The target was a DUF6314 domain-containing protein from Pseudonocardiaceae.

Target sequence: MPFAITDLTAHFAGSWRLSREIVATDGEPIGTADGEAVFTVEDGVLVYRETGRMRLGAYTGPMSRTLRYHPAGGGRAAVHFDHGGFFHDLDLSTGAWATDHPCRDDIYRGEYLVLDAGHWRQEWVVTGPAKDHVITTRFTRG

Starting antibody Fv: VH: QVQLVQSGAEVKKPGASVKVSCKASGYNLTDFAMHWVRQAPGQGLEWMGYIYPKKGVTKYNEKFKGKATMTSDTSASTAYMELSSLRSDDTAVYYCARDWHLFLDDDYWGQGTTVTVSS VL: DIVMTQSPSTLSASVGDRVTITCKASQSIKNFLAWYQQKPGKAPKLLISDWNVLMSGVPSRFSGSGSGTEFTLTISSLQPDDFATYFCQQEANDTTTFGQGTKLEIK

In silico complex, binder last:
Amino acid sequence: MPFAITDLTAHFAGSWRLSREIVATDGEPIGTADGEAVFTVEDGVLVYRETGRMRLGAYTGPMSRTLRYHPAGGGRAAVHFDHGGFFHDLDLSTGAWATDHPCRDDIYRGEYLVLDAGHWRQEWVVTGPAKDHVITTRFTRG
Amino acid sequence: QVQLVQSGAEVKKPGASVKVSCKASGYNLTDFAMHWVRQAPGQGLEWMGYIYPKKGVTKYNEKFKGKATMTSDTSASTAYMELSSLRSDDTAVYYCARDWHLFLDDDYWGQGTTVTVSS
Amino acid sequence: DIVMTQSPSTLSASVGDRVTITCKASQSIKNFLAWYQQKPGKAPKLLISDWNVLMSGVPSRFSGSGSGTEFTLTISSLQPDDFATYFCQQEANDTTTFGQGTKLEIK
């Protein structure tokens, strides 16, 4: 049962541990990542910052990403890249949401699922002429 | 670390062919598509196509169909681009580049291979 | 093919200047535009994807703007490391094309 969100900022603010898996759409493993994601409130914007380490075959290195969640009331937000461009919409009022982002000749289809107050996940299925990947990220409050 | 190391410079006569190699290390060659881009002297960049080894797929810019052939050897962790029936206007630097991915946020290019076609 | 036209072809500027480079598309490319930096003898380096998404490790003085057919790369306070050639690239369809380049050189 999805966990409904009535106040996006109240639910997500603070620190989360993350675990990420990257696979081909046929299930073949490609890589993993582990790290931390922190949501902070800055001028009414919920700023997401992740840091960690990624493993792709023999490659091991740092990873980081910043996103800006602009709350639009309740469980809703517009999600932007750090430097301003629109990424995707979000509505977690039921605790589950499906969205997409076209980028170059690829499409990134995302799903959010909130499980309870301390657990949520994203899954992104990325397809295109040169893309065939599934990225799953699991978050645990911590 | 991820590296793309290309074969050395080539000098060819018109009508010959050339095969440029791009050896990948630090990741599994099959997991990502590999693009080829060329740059004639003093000019801009021109996309030639890609190979995606895991899917067995190649895509060519229409301009290069029948002229370029992109292949890979997974056991050697190497992608190849071969040009046939070389002309003087094929003189350029040829780059391999791993397909960029929004969630991986890394941009990897080979150092470039100069191909000179002179009569 | 979608033709990408950059202006100016050459731009002379001093350290600390604010500079802008413009890229025009022959038809709408929505937001599917990238900017690359290339130094002599080196491969191009992706700076900005998806018209305004800065790549990891790219300084915040770089920014992108625009939509549809006209896009701008801005460097807010030019540094010595920024003297290079800049290319835009459209990715709106299968036949991705680049602009002809803008050489940014020291005044």

Nothing here was measured: the structures were predicted, and each effect came from comparing how the modelled interfaces were rated.

The first step changed VH aspartate 99 to arginine and VL leucine 54 to isoleucine (numbering each chain sequentially), and the pair was predicted to impair binding severely. VH Asp99 had formed a salt bridge with target Lys131, whereas arginine put a positive charge beside target Arg104. VH Trp100 also lost its backbone hydrogen bond to that lysine. Both residues at VL 54 rested against target His83, so the charge reversal was the likelier cause. The starting design remained the reference, the best so far and the basis for the next replacement.

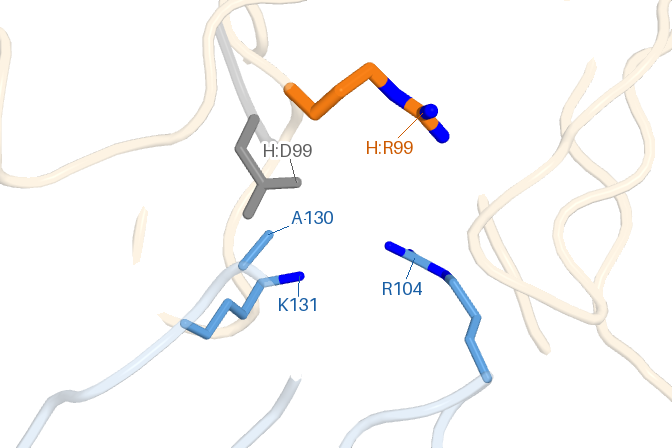
VH aspartate 99 to arginine, with the old side chain in gray, the new one in orange, and target Arg104, Ala130 and Lys131 in blue. Each close-up shows one of several predicted models, with close polar atoms joined by dashes; the discussion ignores those that don't recur across predictions.

Changing VH aspartate 99 to leucine alone also caused a large drop in predicted binding. Leucine is close to aspartate in size but cannot pair with target Lys131, and the complex could no longer be modelled reliably. This suggested that the negative charge mattered, even with the like-charged target Asp106 nearby.

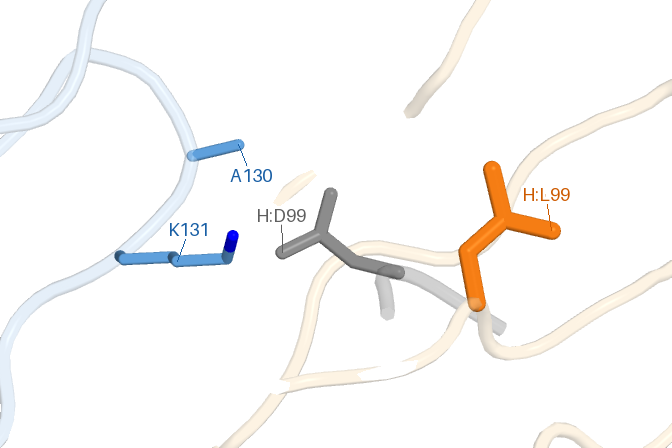
VH aspartate 99 to leucine, beside target Ala130 and Lys131.

The next step, VL aspartate 50 to proline, was predicted to impair binding. The aspartate, in CDR-L2, had hydrogen-bonded to target His101, while proline only grazed target His101 and Cys103. Proline has no polar side chain to supply that bond, and its ring may also have constrained the loop.

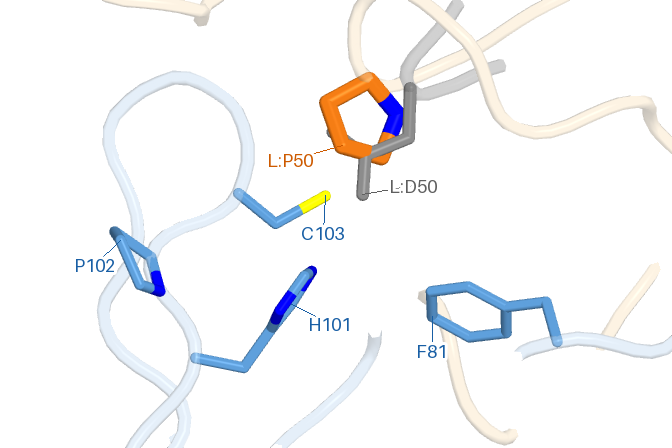
VL aspartate 50 to proline, near target Phe81, His101, Pro102 and Cys103.

In CDR-H3, taking VH histidine 101 to tyrosine impaired predicted binding. Tyrosine kept the packing on target Lys131 and His133 and the hydrogen bond to the latter, and it also reached target Val126 and the backbone of Asp132. In CDR-H1, however, VH Asp31 and Phe32 lost contacts with target His133, and VH Ala33 came away from target Ala130. The larger ring may have gained its contacts at the expense of the neighboring loop.

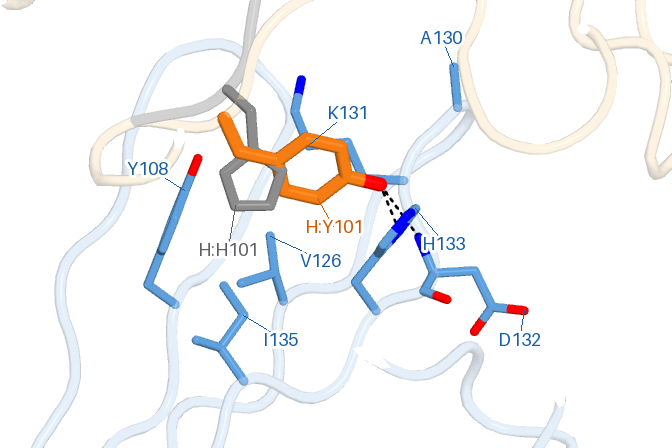
VH histidine 101 to tyrosine, among target residues including Val126, Lys131, Asp132 and His133.

Two replacements came together next, VH lysine 54 to arginine and VL tryptophan 51 to aspartate, and they were predicted to improve binding. In CDR-H2, arginine kept the lysine's packing on target Ala24, extended to target Glu28 and formed a salt bridge with target Asp26, a plausible match between a broad positive group and an acidic loop. VL Trp51 had only brushed target Gly85, and the aspartate made no consistent contact at this stage. Neither replacement was tested alone, so the credit could not be divided. Both entered the new reference.

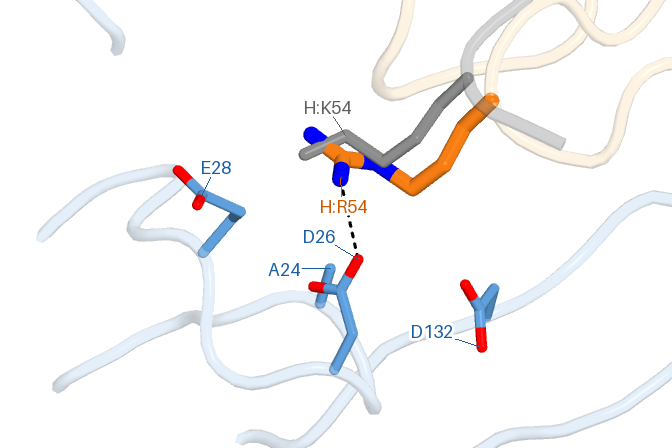
VH lysine 54 to arginine, with target Ala24, Asp26, Glu28 and Asp132.

Combining VH aspartate 99 to leucine with VL alanine 92 to histidine was predicted to impair binding greatly. VL Ala92 had lain at the fringe of target Arg104 and Asp105, but the variant's placement was too uncertain to show what histidine did there. The leucine, which gives up the salt bridge to target Lys131, had already been damaging alone and could account for the result.

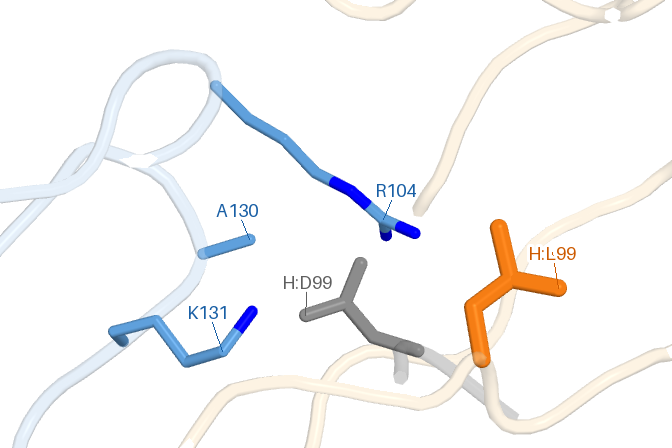
VH aspartate 99 to leucine, with the variant superimposed on the earlier design's pose, near target Arg104, Ala130 and Lys131.

With VH alanine 33 to tryptophan and VH leucine 104 to isoleucine, predicted binding fell sharply. The alanine had sat against target Ala130, and the leucine had made glancing contact with target Ile22 and Met54. No dependable arrangement of the complex emerged. A bulky indole may not fit where a methyl group met the target, although this step could not separate the two replacements.

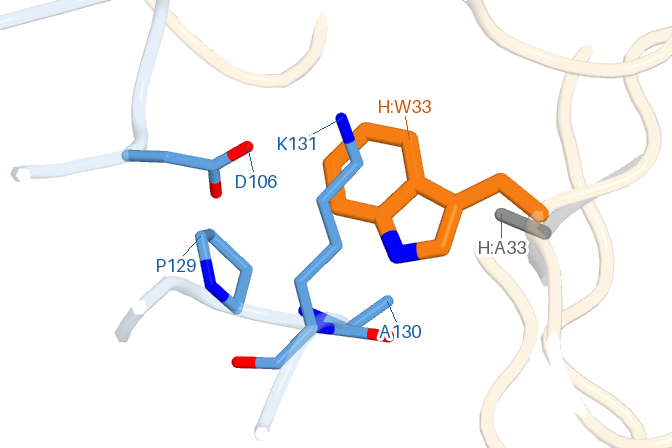
VH alanine 33 to tryptophan, near target Asp106, Pro129, Ala130 and Lys131.

The replacement of VH phenylalanine 103 to leucine was predicted to improve binding, and it was carried into the reference. Leucine retained the packing on target Phe87, Tyr108, Trp124 and Ile135, giving up the ring's contact with target Arg65. Next door, VH Leu102 traded target Phe87 for Cys103. A smaller, more flexible side chain may have settled more easily into this hydrophobic patch, but the contacts alone did not explain the gain, since VL Ser49 and Asn52 also lost hydrogen bonds.

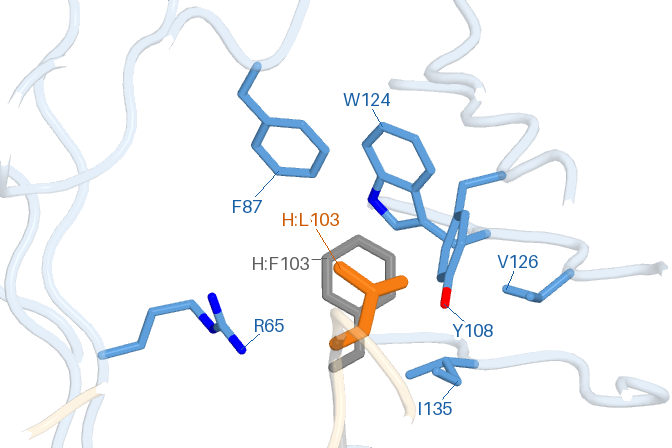
VH phenylalanine 103 to leucine, among target Arg65, Phe87, Tyr108, Trp124, Val126 and Ile135.

Changing VH phenylalanine 32 to serine was expected to impair binding heavily. This CDR-H1 ring had lain against target Ile30, Leu56 and His133, and the small, polar serine kept no stable contact. VH Tyr52 also lost its hydrogen bond to the backbone of target Asp132. Leaving a largely nonpolar surface uncovered was probably the main cost.

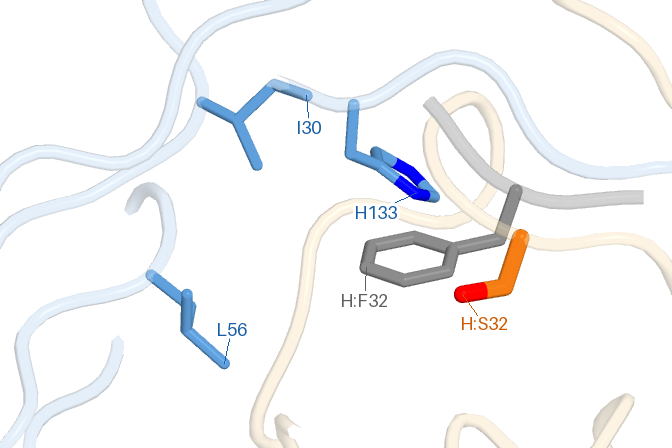
VH phenylalanine 32 to serine, facing target Ile30, Leu56 and His133.

At the same position, VH phenylalanine 32 to arginine impaired computed binding, though by less than serine. Arginine skimmed target His133 without replacing the packing on target Ile30 and Leu56, and the salt bridge from VH Arg54 to target Asp26 disappeared. A long, charged side chain seemed a poor substitute for a flat hydrophobic face.

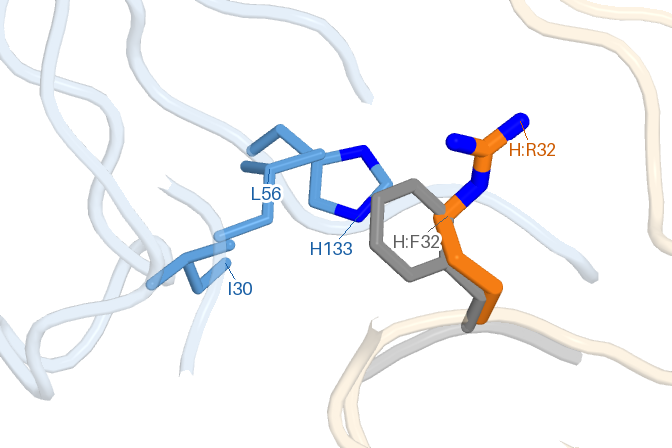
VH phenylalanine 32 to arginine, facing target Ile30, Leu56 and His133.

The following step paired VH arginine 54 to glycine with VH leucine 102 to glutamine and was predicted to impair binding. Glycine gave up the arginine's contacts with target Ala24, Asp26 and Glu28. Glutamine still leaned on target Phe81 and Tyr108, but lost the packing on target Cys103 and the backbone hydrogen bond to target Arg65. The missing arginine, the polar amide among aromatic rings, or both could have been responsible.

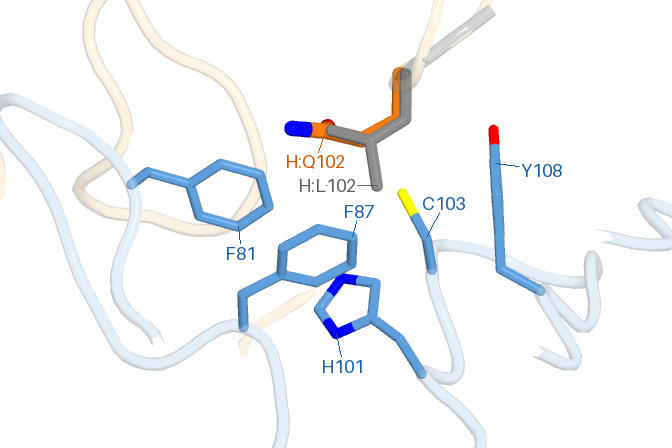
VH leucine 102 to glutamine, with target Phe81, Phe87, His101, Cys103 and Tyr108.

Taking VH aspartate 99 to glutamate left predicted binding essentially unchanged, and the reference kept its aspartate. Glutamate preserved the salt bridge with target Lys131 and added packing there and on target Ala130, but it lay near target Asp105 as well as Asp106. Set beside the arginine and leucine variants, this suggested that negative charge counted for more than exact length.

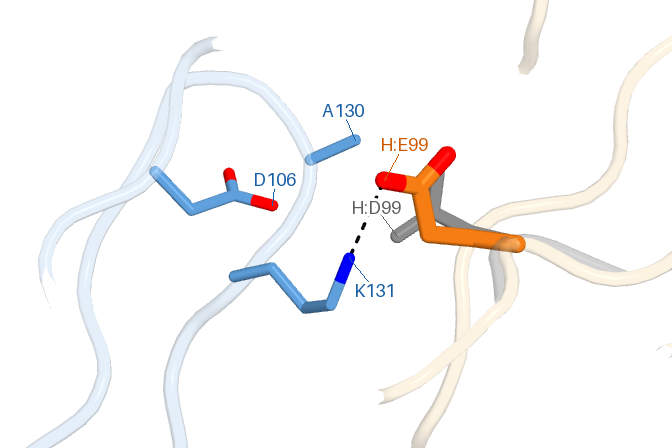
VH aspartate 99 to glutamate, near target Asp106, Ala130 and Lys131.

One position along, VH tryptophan 100 to glutamate was predicted to impair binding severely. Tryptophan had covered target Cys103 and Arg104. Glutamate kept the backbone hydrogen bond to target Lys131 and even formed a salt bridge with the arginine, but no longer reached the cysteine. A broad indole is a good partner for arginine's flat, charged end, and an ion pair apparently could not make up for it.

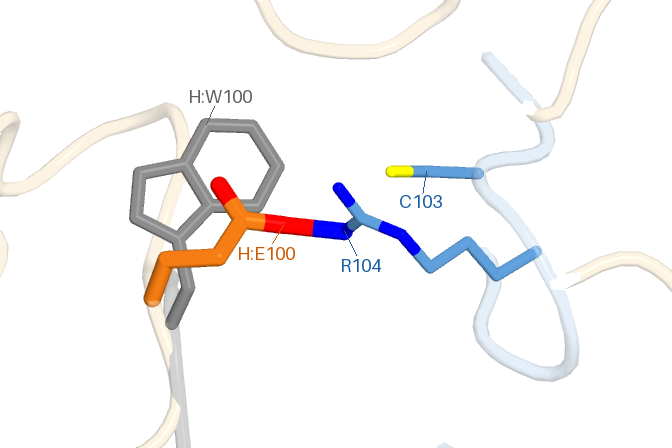
VH tryptophan 100 to glutamate, beside target Cys103 and Arg104.

Changing VL valine 53 to isoleucine made no appreciable difference to predicted binding, so valine stayed. Both branched, nonpolar side chains rested on target Phe81, and the extra carbon found no new partner.

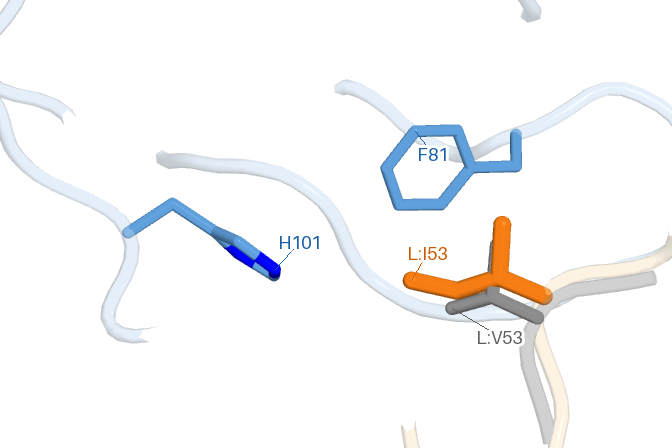
VL valine 53 to isoleucine, near target Phe81 and His101.

In CDR-H2, VH valine 57 to lysine was predicted to improve binding and joined the reference. Valine had made no lasting contact, whereas the longer lysine donated a hydrogen bond to the backbone of target Pro129. Elsewhere, VL Asp50 gained a salt bridge with target Arg104, while VH Arg54 lost its bridge to target Asp26, and VH Ala33 and Tyr50 lost packing on target Ala130 and Pro129, respectively. The benefit may have reflected this wider adjustment as well as the new bond.

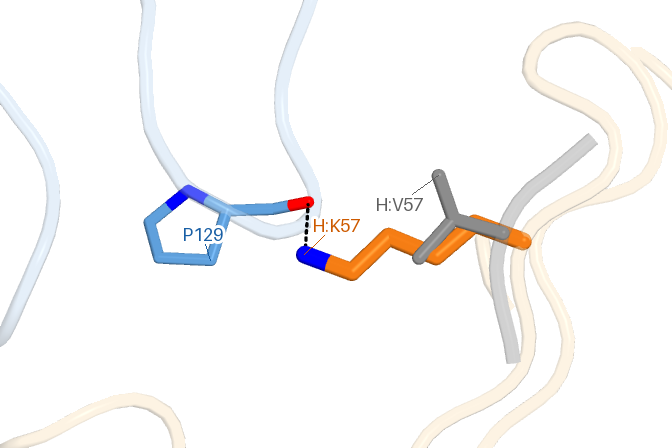
VH valine 57 to lysine, beside target Pro129.

The best design of the series thus carried VH lysine 54 to arginine, VH valine 57 to lysine, VH phenylalanine 103 to leucine and VL tryptophan 51 to aspartate. Together they were predicted to improve binding greatly over the start, and the interface was modelled with confidence. In this structure, VL Asp51 hydrogen-bonded to target His101 and, backbone to backbone, to target Gly85.

Final Fv: VH: QVQLVQSGAEVKKPGASVKVSCKASGYNLTDFAMHWVRQAPGQGLEWMGYIYPRKGKTKYNEKFKGKATMTSDTSASTAYMELSSLRSDDTAVYYCARDWHLLLDDDYWGQGTTVTVSS VL: DIVMTQSPSTLSASVGDRVTITCKASQSIKNFLAWYQQKPGKAPKLLISDDNVLMSGVPSRFSGSGSGTEFTLTISSLQPDDFATYFCQQEANDTTTFGQGTKLEIK

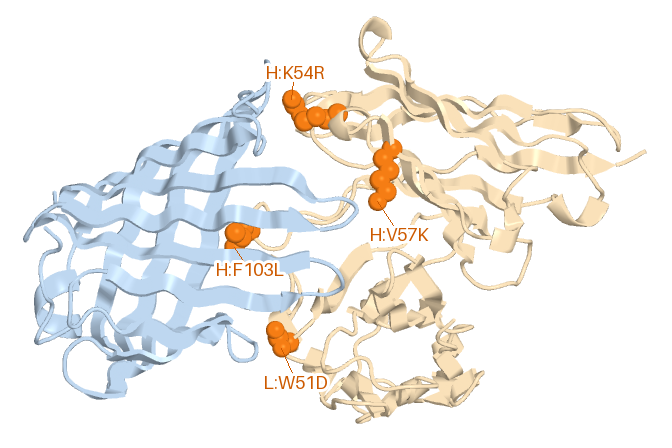
The whole final complex, with the target in pale blue, the binder in pale orange and the side chains that differ from the start as orange spheres.

Overall, the predictions favored an interface centered on CDR-H3: an acidic residue at VH 99 for target Lys131, tryptophan at VH 100 against target Cys103 and Arg104, and histidine over tyrosine at VH 101 by target His133. Leucine suited the hydrophobic patch around target Tyr108 at VH 103, and probably at VH 102. Around that center, they favored phenylalanine at VH 32 against target Ile30 and His133, aspartate at VL 50, and a lysine at VH 57 long enough to reach the target backbone. Arginine at VH 54 and aspartate at VL 51 were supported only as a pair, while VL 53 accepted valine or isoleucine.

The predictions argued against removing or reversing the charge at VH 99, trading the rings at VH 32 and 100 for polar side chains, placing proline at VL 50 and, less certainly, adding bulk at VH 33. A new salt bridge or hydrogen bond was no guarantee of better predicted binding when existing packing was lost with it.